Reading side-chain changes in a minibinder against a Micrococcales transferase

The starting design is a 63-residue helical minibinder that lays its first helix across the strands and loops of its target, a transferase from Micrococcales. All structures and outcomes here are model predictions, so experiments might show something different.

Target sequence: MATRRSRVEFEDDHGTTVRYDRHPNGGGLVSPGARVHDDASIATTAYVESGARVGPRTRVGSGSWIDHDVTVGSDVTIGTTVHLRPGTRVGHRARVGSRARLGEHVVVEPGASVAPDEIVPDRTVVGRHSVRTAA

Starting design: SEEEDENEFEGILHNFHKSTNDNMDKFALNEKTEETKVQFIINLIKIIIDFLQSLLEFLEKLQ

In silico complex, binder last:
Amino acid sequence: MATRRSRVEFEDDHGTTVRYDRHPNGGGLVSPGARVHDDASIATTAYVESGARVGPRTRVGSGSWIDHDVTVGSDVTIGTTVHLRPGTRVGHRARVGSRARLGEHVVVEPGASVAPDEIVPDRTVVGRHSVRTAA
Amino acid sequence: SEEEDENEFEGILHNFHKSTNDNMDKFALNEKTEETKVQFIINLIKIIIDFLQSLLEFLEKLQ
């Protein structure tokens, strides 16, 4: 049975009106400009920004921030209080530990893991067995 | 109205969420010295105080 979406609208500190819809699975705040599968779970205090995409069966923990134009594949686990900065791509089946900070344009390869509390610099590629910096 | 109050509360939460994440990101990018560690904690405390003040004002408005 489809869950009714609730729209949340307010002005931010800069006077800009921001809008989110409550995601039916988990109740997290999803921008109208994002594409989040209904089967994805977005926790109540998580935010998904415009241009982002979140695939099916992916879980996004409380307090996490999926920033603009981030792509998250299917079957991904994202912990609590994670920030995925703009342009980052998280491959299918990847795991991102709680409190991790991923920079802009990071690539987490399919099946790769980012440890809890890890800081991943901009344009870093995280593989299953190694971490590489793009030139 | 009830809808306006709920939106205002979400705005308070949103500001707290964005502020704490901004502080965490800034700390991640800076050199890890005793000074920057202390500054991170000070900033977090300021963010929490601001949040609690905003919440108190909101709750007083509902009475």

Early in the helix, the binder's Asn7 and Glu10 meet the target strand running from Val8 to Phe10. In the middle, His14, His17 and Lys18 face an aromatic stretch that includes target Tyr20, Tyr47 and Trp65. Further along, the binder's Asn21, Met24, Asp25 and Ala28 gather around target Arg101. Each design below is made from the best one so far, called the parent, and compared with it.

The first design combines Asn7Phe, His14Phe and Lys18Tyr. In the parent, Asn7 hydrogen-bonds to the backbone of target Glu9, His14 lies against target Phe10 and Tyr47 while bonding to Tyr20, and Lys18 rests on target Trp65. The modelled interface deteriorates sharply, and the binder has no reliable placement. Lost hydrogen bonds or crowding by the new rings could be responsible.

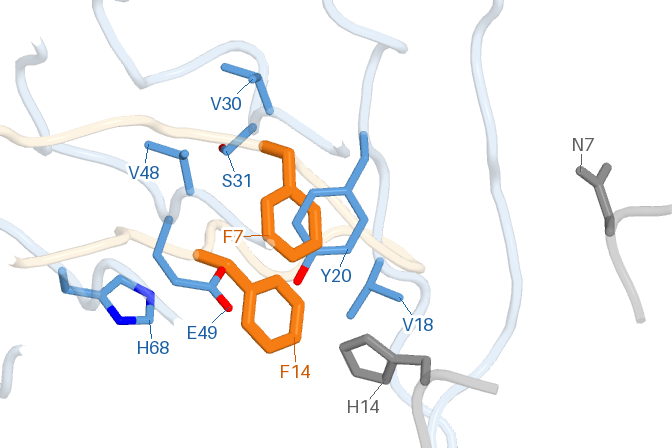
Asn7Phe and His14Phe laid onto the parent's pose near target Tyr20, Val30 and Glu49, with old side chains gray, new ones orange and target residues blue. Only one of the repeated predictions is pictured each time, with dashes for its possible hydrogen bonds; the discussion ignores those that don't recur across predictions.

Next come Glu10Ser and His14Leu. Glu10 touches target Val8 and Phe10 and forms a salt bridge with Arg22, while His14 sits among the target's aromatic rings. Here the modelled interface deteriorates, leaving the pose uncertain. Serine may be too short to fill the glutamate's place, and leucine cannot hydrogen-bond to target Tyr20.

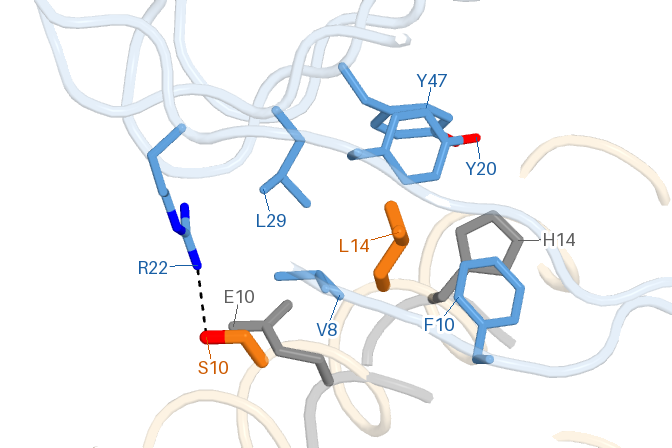
His14Leu and Glu10Ser, shown with target Val8, Phe10, Tyr20, Arg22 and Tyr47.

Met24Lys replaces a side chain that lies against target Thr81 and Arg101. With this single change the modelled interface deteriorates. No dependable pose emerges, but a positive charge is probably unwelcome beside the arginine, where methionine offers a neutral surface.

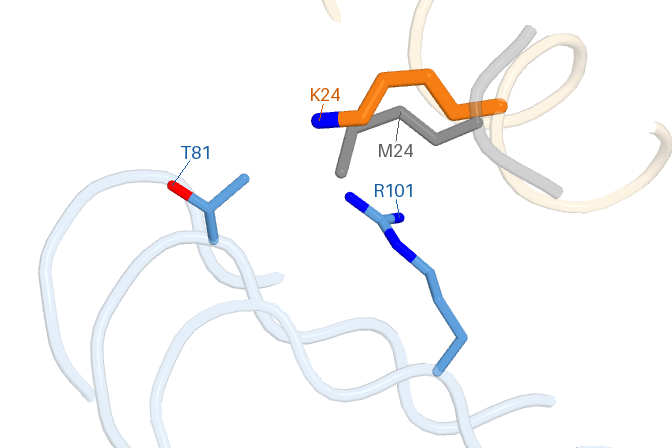
Met24Lys beside target Thr81 and Arg101.

Asn21His alters a residue that touches target Trp65 and hydrogen-bonds to Arg101. The modelled interface improves greatly. Histidine keeps those contacts, reaches target Thr81 and His83, and adds a hydrogen bond to the backbone of target Gly63. Its flat ring seems to fill the site better than the small amide while still supplying polar atoms. This design becomes the parent.

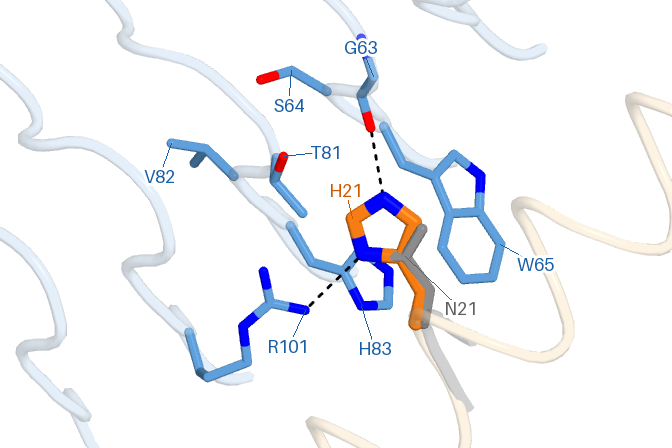
Asn21His among target Gly63, Trp65, Thr81, His83 and Arg101.

One helical turn back, His17Gln exchanges a ring that leans on target Tyr47 for a flexible amide. The modelled interface deteriorates badly. Glutamine hydrogen-bonds to the backbone of target Thr45 but gives up the tyrosine, which suggests that covering this ring is worth more than the new bond.

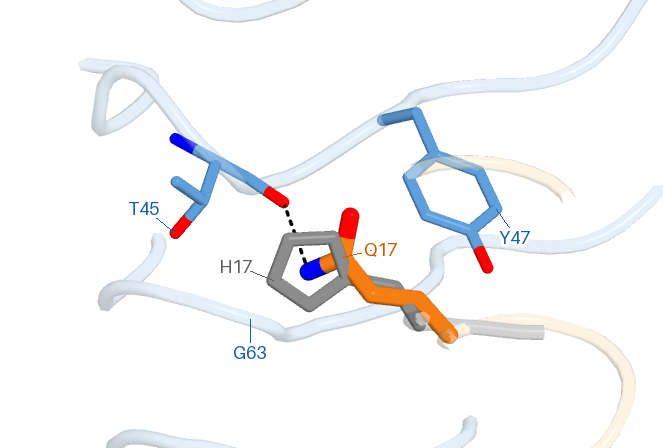
His17Gln with target Thr45, Tyr47 and Gly63.

Glu3Gln and Asn30Glu change a residue near the start of the helix and another in a binder loop, neither in steady contact with the target. The modelled interface improves, and both changes are carried forward. Gln3 hydrogen-bonds to the backbone of target Arg7, and the binder's Glu6 now touches target Val8. Glu30 makes no lasting contact, so a better-seated helix end is the likelier explanation, though neither change is tested alone.

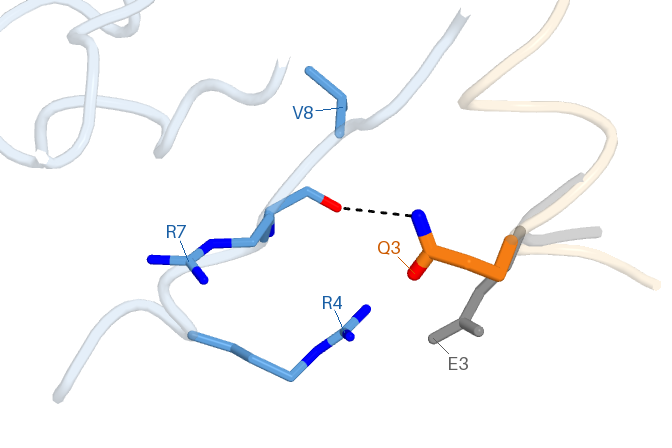
Glu3Gln near target Arg4, Arg7 and Val8.

Another design brings together Glu10Gln, His21Gln and Met24Asp. In the parent, Glu10 pairs with target Arg22, His21 bonds to target Gly63 and Arg101, and Met24 lies along target Thr81, Arg99 and Arg101. A large deterioration of the modelled interface follows, with no trustworthy pose. Losing the histidine ring and the long methionine may cost packing that even a negative charge near the arginines cannot repay.

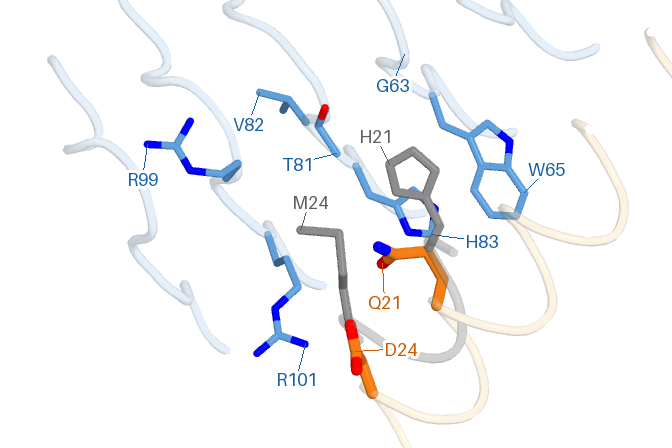
His21Gln and Met24Asp with target Trp65, Thr81, His83, Arg99 and Arg101.

Gly11Leu, Leu13Tyr and Asp25Leu are tried together. Gly11 only grazes target Phe10, as Leu13 does target Tyr47, while Asp25 hydrogen-bonds to target His83 and forms salt bridges with Arg85 and Arg101. The modelled interface deteriorates severely, and the binder's position becomes unclear. Taking the counter-charge from the arginines is a plausible cause, although the added bulk at 11 and 13 may contribute.

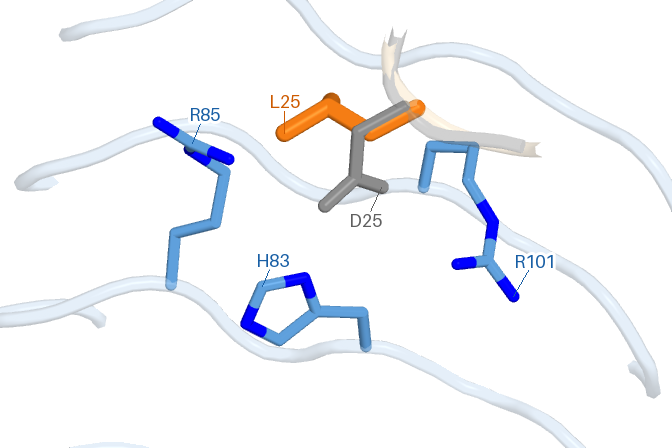
Asp25Leu laid onto the parent's pose, with target His83, Arg85 and Arg101.

Leu13Glu and Ala28Lys put charges at two nonpolar positions. Leu13 brushes target Tyr47, and Ala28 sits against target Arg101 and Ile119. The modelled interface deteriorates steeply, without a settled pose. Lysine may be too long and too positive for the alanine's place, but the glutamate could share the blame.

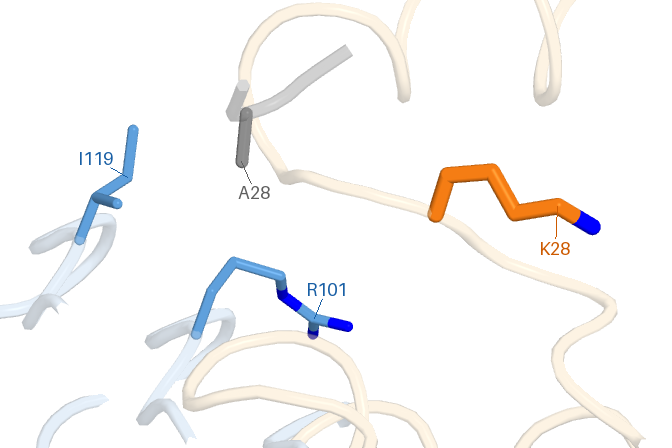
Ala28Lys laid onto the parent's pose, with target Arg101 and Ile119.

The next design carries Asn7Met, Gly11Met and Asp22Ile. Asn7 bonds to the backbone of target Glu9, while Gly11 and Asp22 just skim target Phe10 and Trp65, respectively. The modelled interface deteriorates. Met7 touches target Glu9 without the hydrogen bond, Met11 meets target Phe10, and Ile22 finds no steady partner. Elsewhere, the binder's Gln3 and Glu6 let go of target Arg7 and Val8, and His17 trades a contact with target Trp65 for Thr45. The larger side chains may be nudging the start of the helix off the strand.

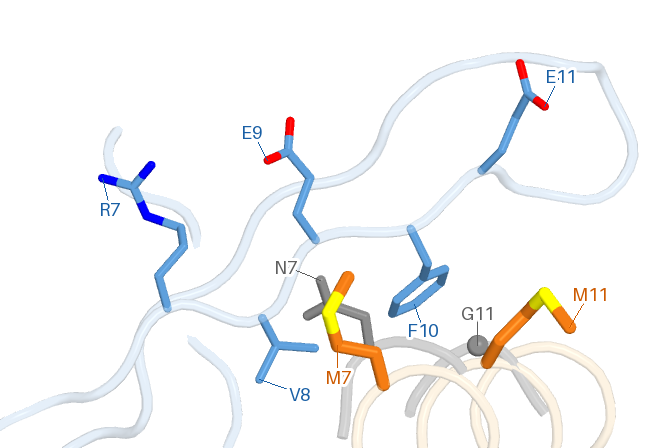
Asn7Met and Gly11Met along target residues Arg7 to Glu11.

Glu6Met is paired with His21Ile. The parent's Glu6 touches target Val8 and forms a salt bridge with Arg22, and His21 nestles among target Trp65, Thr81 and His83. The modelled interface deteriorates greatly. Met6 has no stable contact, and Ile21 retains only target His83. The binder's His17 also loses target Trp65, and Asp25 its salt bridge to target Arg85. A branched, nonpolar side chain at 21 probably cannot reproduce the shape and hydrogen bonding of histidine.

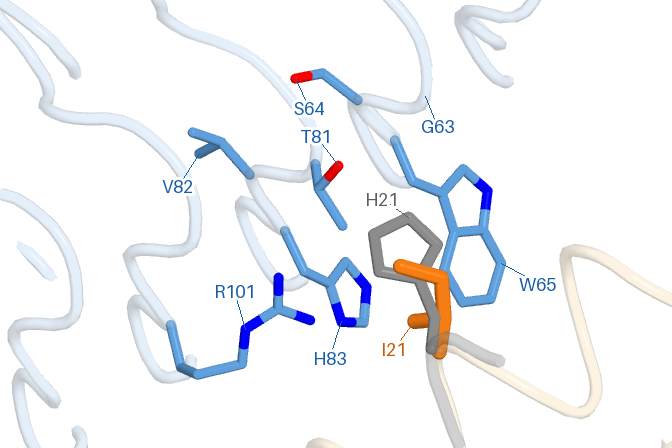
His21Ile among target Gly63, Trp65, Thr81, His83 and Arg101.

His17Ile, Lys18Met and Leu29Ala come next. His17 touches target Tyr47 and Trp65, Lys18 rests on the same tryptophan, and the binder's Leu29 has no regular target contact. The modelled interface improves, making this the new parent. Ile17 fits against target Thr45 and Tyr47, Met18 spans target Tyr47 and Trp65, and Ala29 stays off the interface. Nonpolar packing on this aromatic patch may explain the gain, though this design cannot assign it to one change.

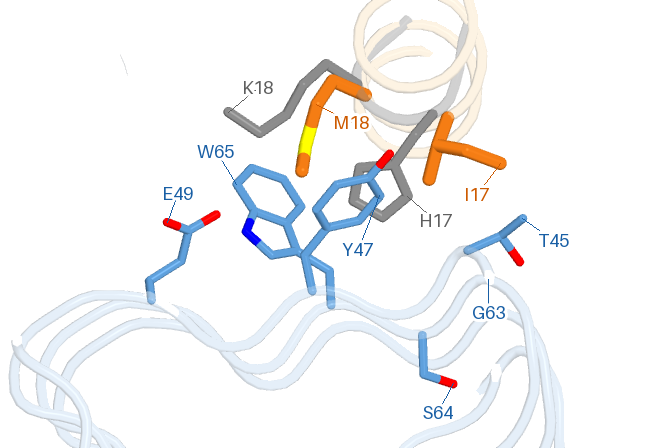
His17Ile and Lys18Met with target Thr45, Tyr47, Glu49 and Trp65.

Glu10Gln now appears alone, removing the charge that pairs with target Arg22. The modelled interface is essentially unchanged, and the parent stays. Glutamine still covers target Val8 and Phe10, although the salt bridge goes, as does a backbone hydrogen bond between binder His14 and target Tyr47. Packing seems to matter more than charge here, which points to positions 21 and 24 as the trouble in the earlier design containing Glu10Gln.

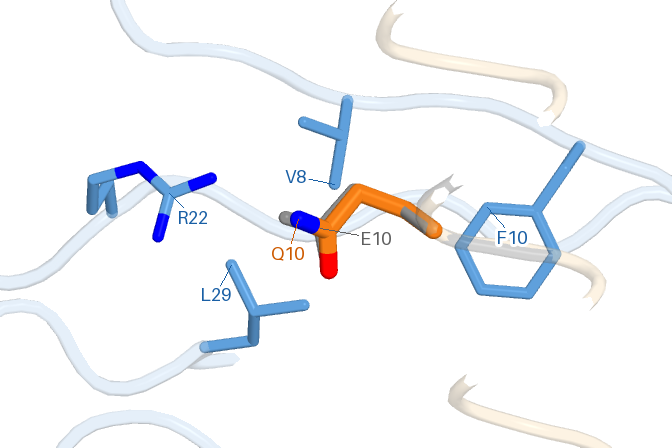
Glu10Gln with target Val8, Phe10, Arg22 and Leu29.

Glu6Gln makes the same exchange at a residue that touches target Val8 and also pairs with Arg22. The modelled interface holds about level, so the change is not kept. Gln6 makes no persistent contact, suggesting that the glutamate's interactions are dispensable, at least while the binder's Glu10 remains.

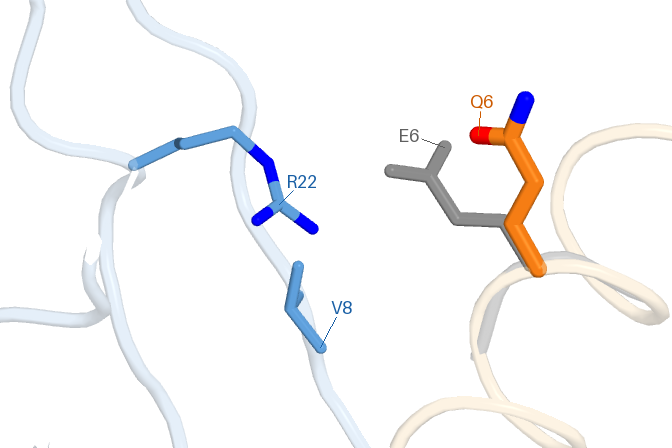
Glu6Gln beside target Val8 and Arg22.

Met18Ile puts a branched side chain where methionine reaches target Tyr47 and Trp65. There is no clear change in the modelled interface, and methionine is retained. Isoleucine touches only the tryptophan, and the binder's Asp25 loses its contact and salt bridge with target Arg85. The contacts do not explain why these losses cost so little.

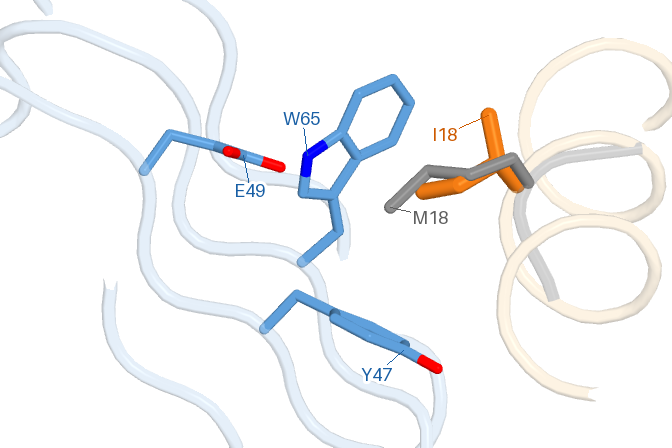
Met18Ile with target Tyr47, Glu49 and Trp65.

Met18Lys and Leu56Ile return lysine to the position over target Tyr47 and Trp65 and alter a second-helix residue with no steady target contact. The modelled interface stays much the same, and neither change is adopted. Lys18 touches both rings and forms a salt bridge with target Glu49, Ile56 remains away from the interface, and Asp25 stops packing against target Arg85. Lysine's carbon chain can apparently stand in for methionine, making His17Ile the likeliest source of the earlier gain, though it is never separated from Leu29Ala.

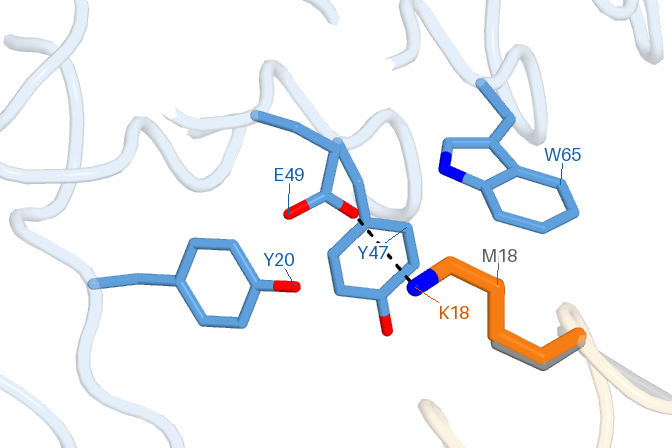
Met18Lys with target Tyr20, Tyr47, Glu49 and Trp65.

The best design overall carries Glu3Gln, His17Ile, Lys18Met, Asn21His, Leu29Ala and Asn30Glu. Its modelled interface is greatly improved over the start, and its pose is predicted with confidence.

Final design: SEQEDENEFEGILHNFIMSTHDNMDKFAAEEKTEETKVQFIINLIKIIIDFLQSLLEFLEKLQ

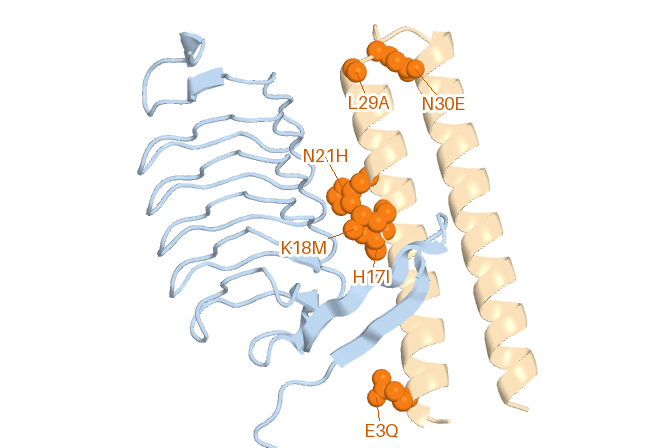
The whole final complex, with the target pale blue, the binder pale orange and side chains that differ from the start as orange spheres.

Against this target, the predictions favor a helix whose chemistry shifts along its length. The clearest preference is for histidine at binder position 21, where a ring packs against target Trp65, Thr81 and His83 while hydrogen-bonding to Gly63 and Arg101. Position 17 does best covering target Tyr47, as isoleucine does and glutamine does not. Position 18 accepts methionine, isoleucine or lysine, all of which reach target Trp65.

Around target Arg101, the favored binder residues are methionine at 24, aspartate at 25 and a small alanine at 28. Toward the other end, Gln3 and Asn7 bond to the target backbone and His14 to target Tyr20, while the charge at either 6 or 10 can be spared. The evidence for positions 3, 7, 14, 25 and 28 comes only from combined changes and is less certain. The predictions argue against placing lysine beside target Arg101, and against trading the hydrogen-bonding side chains at 7, 14, 21 and 25 for purely hydrophobic ones.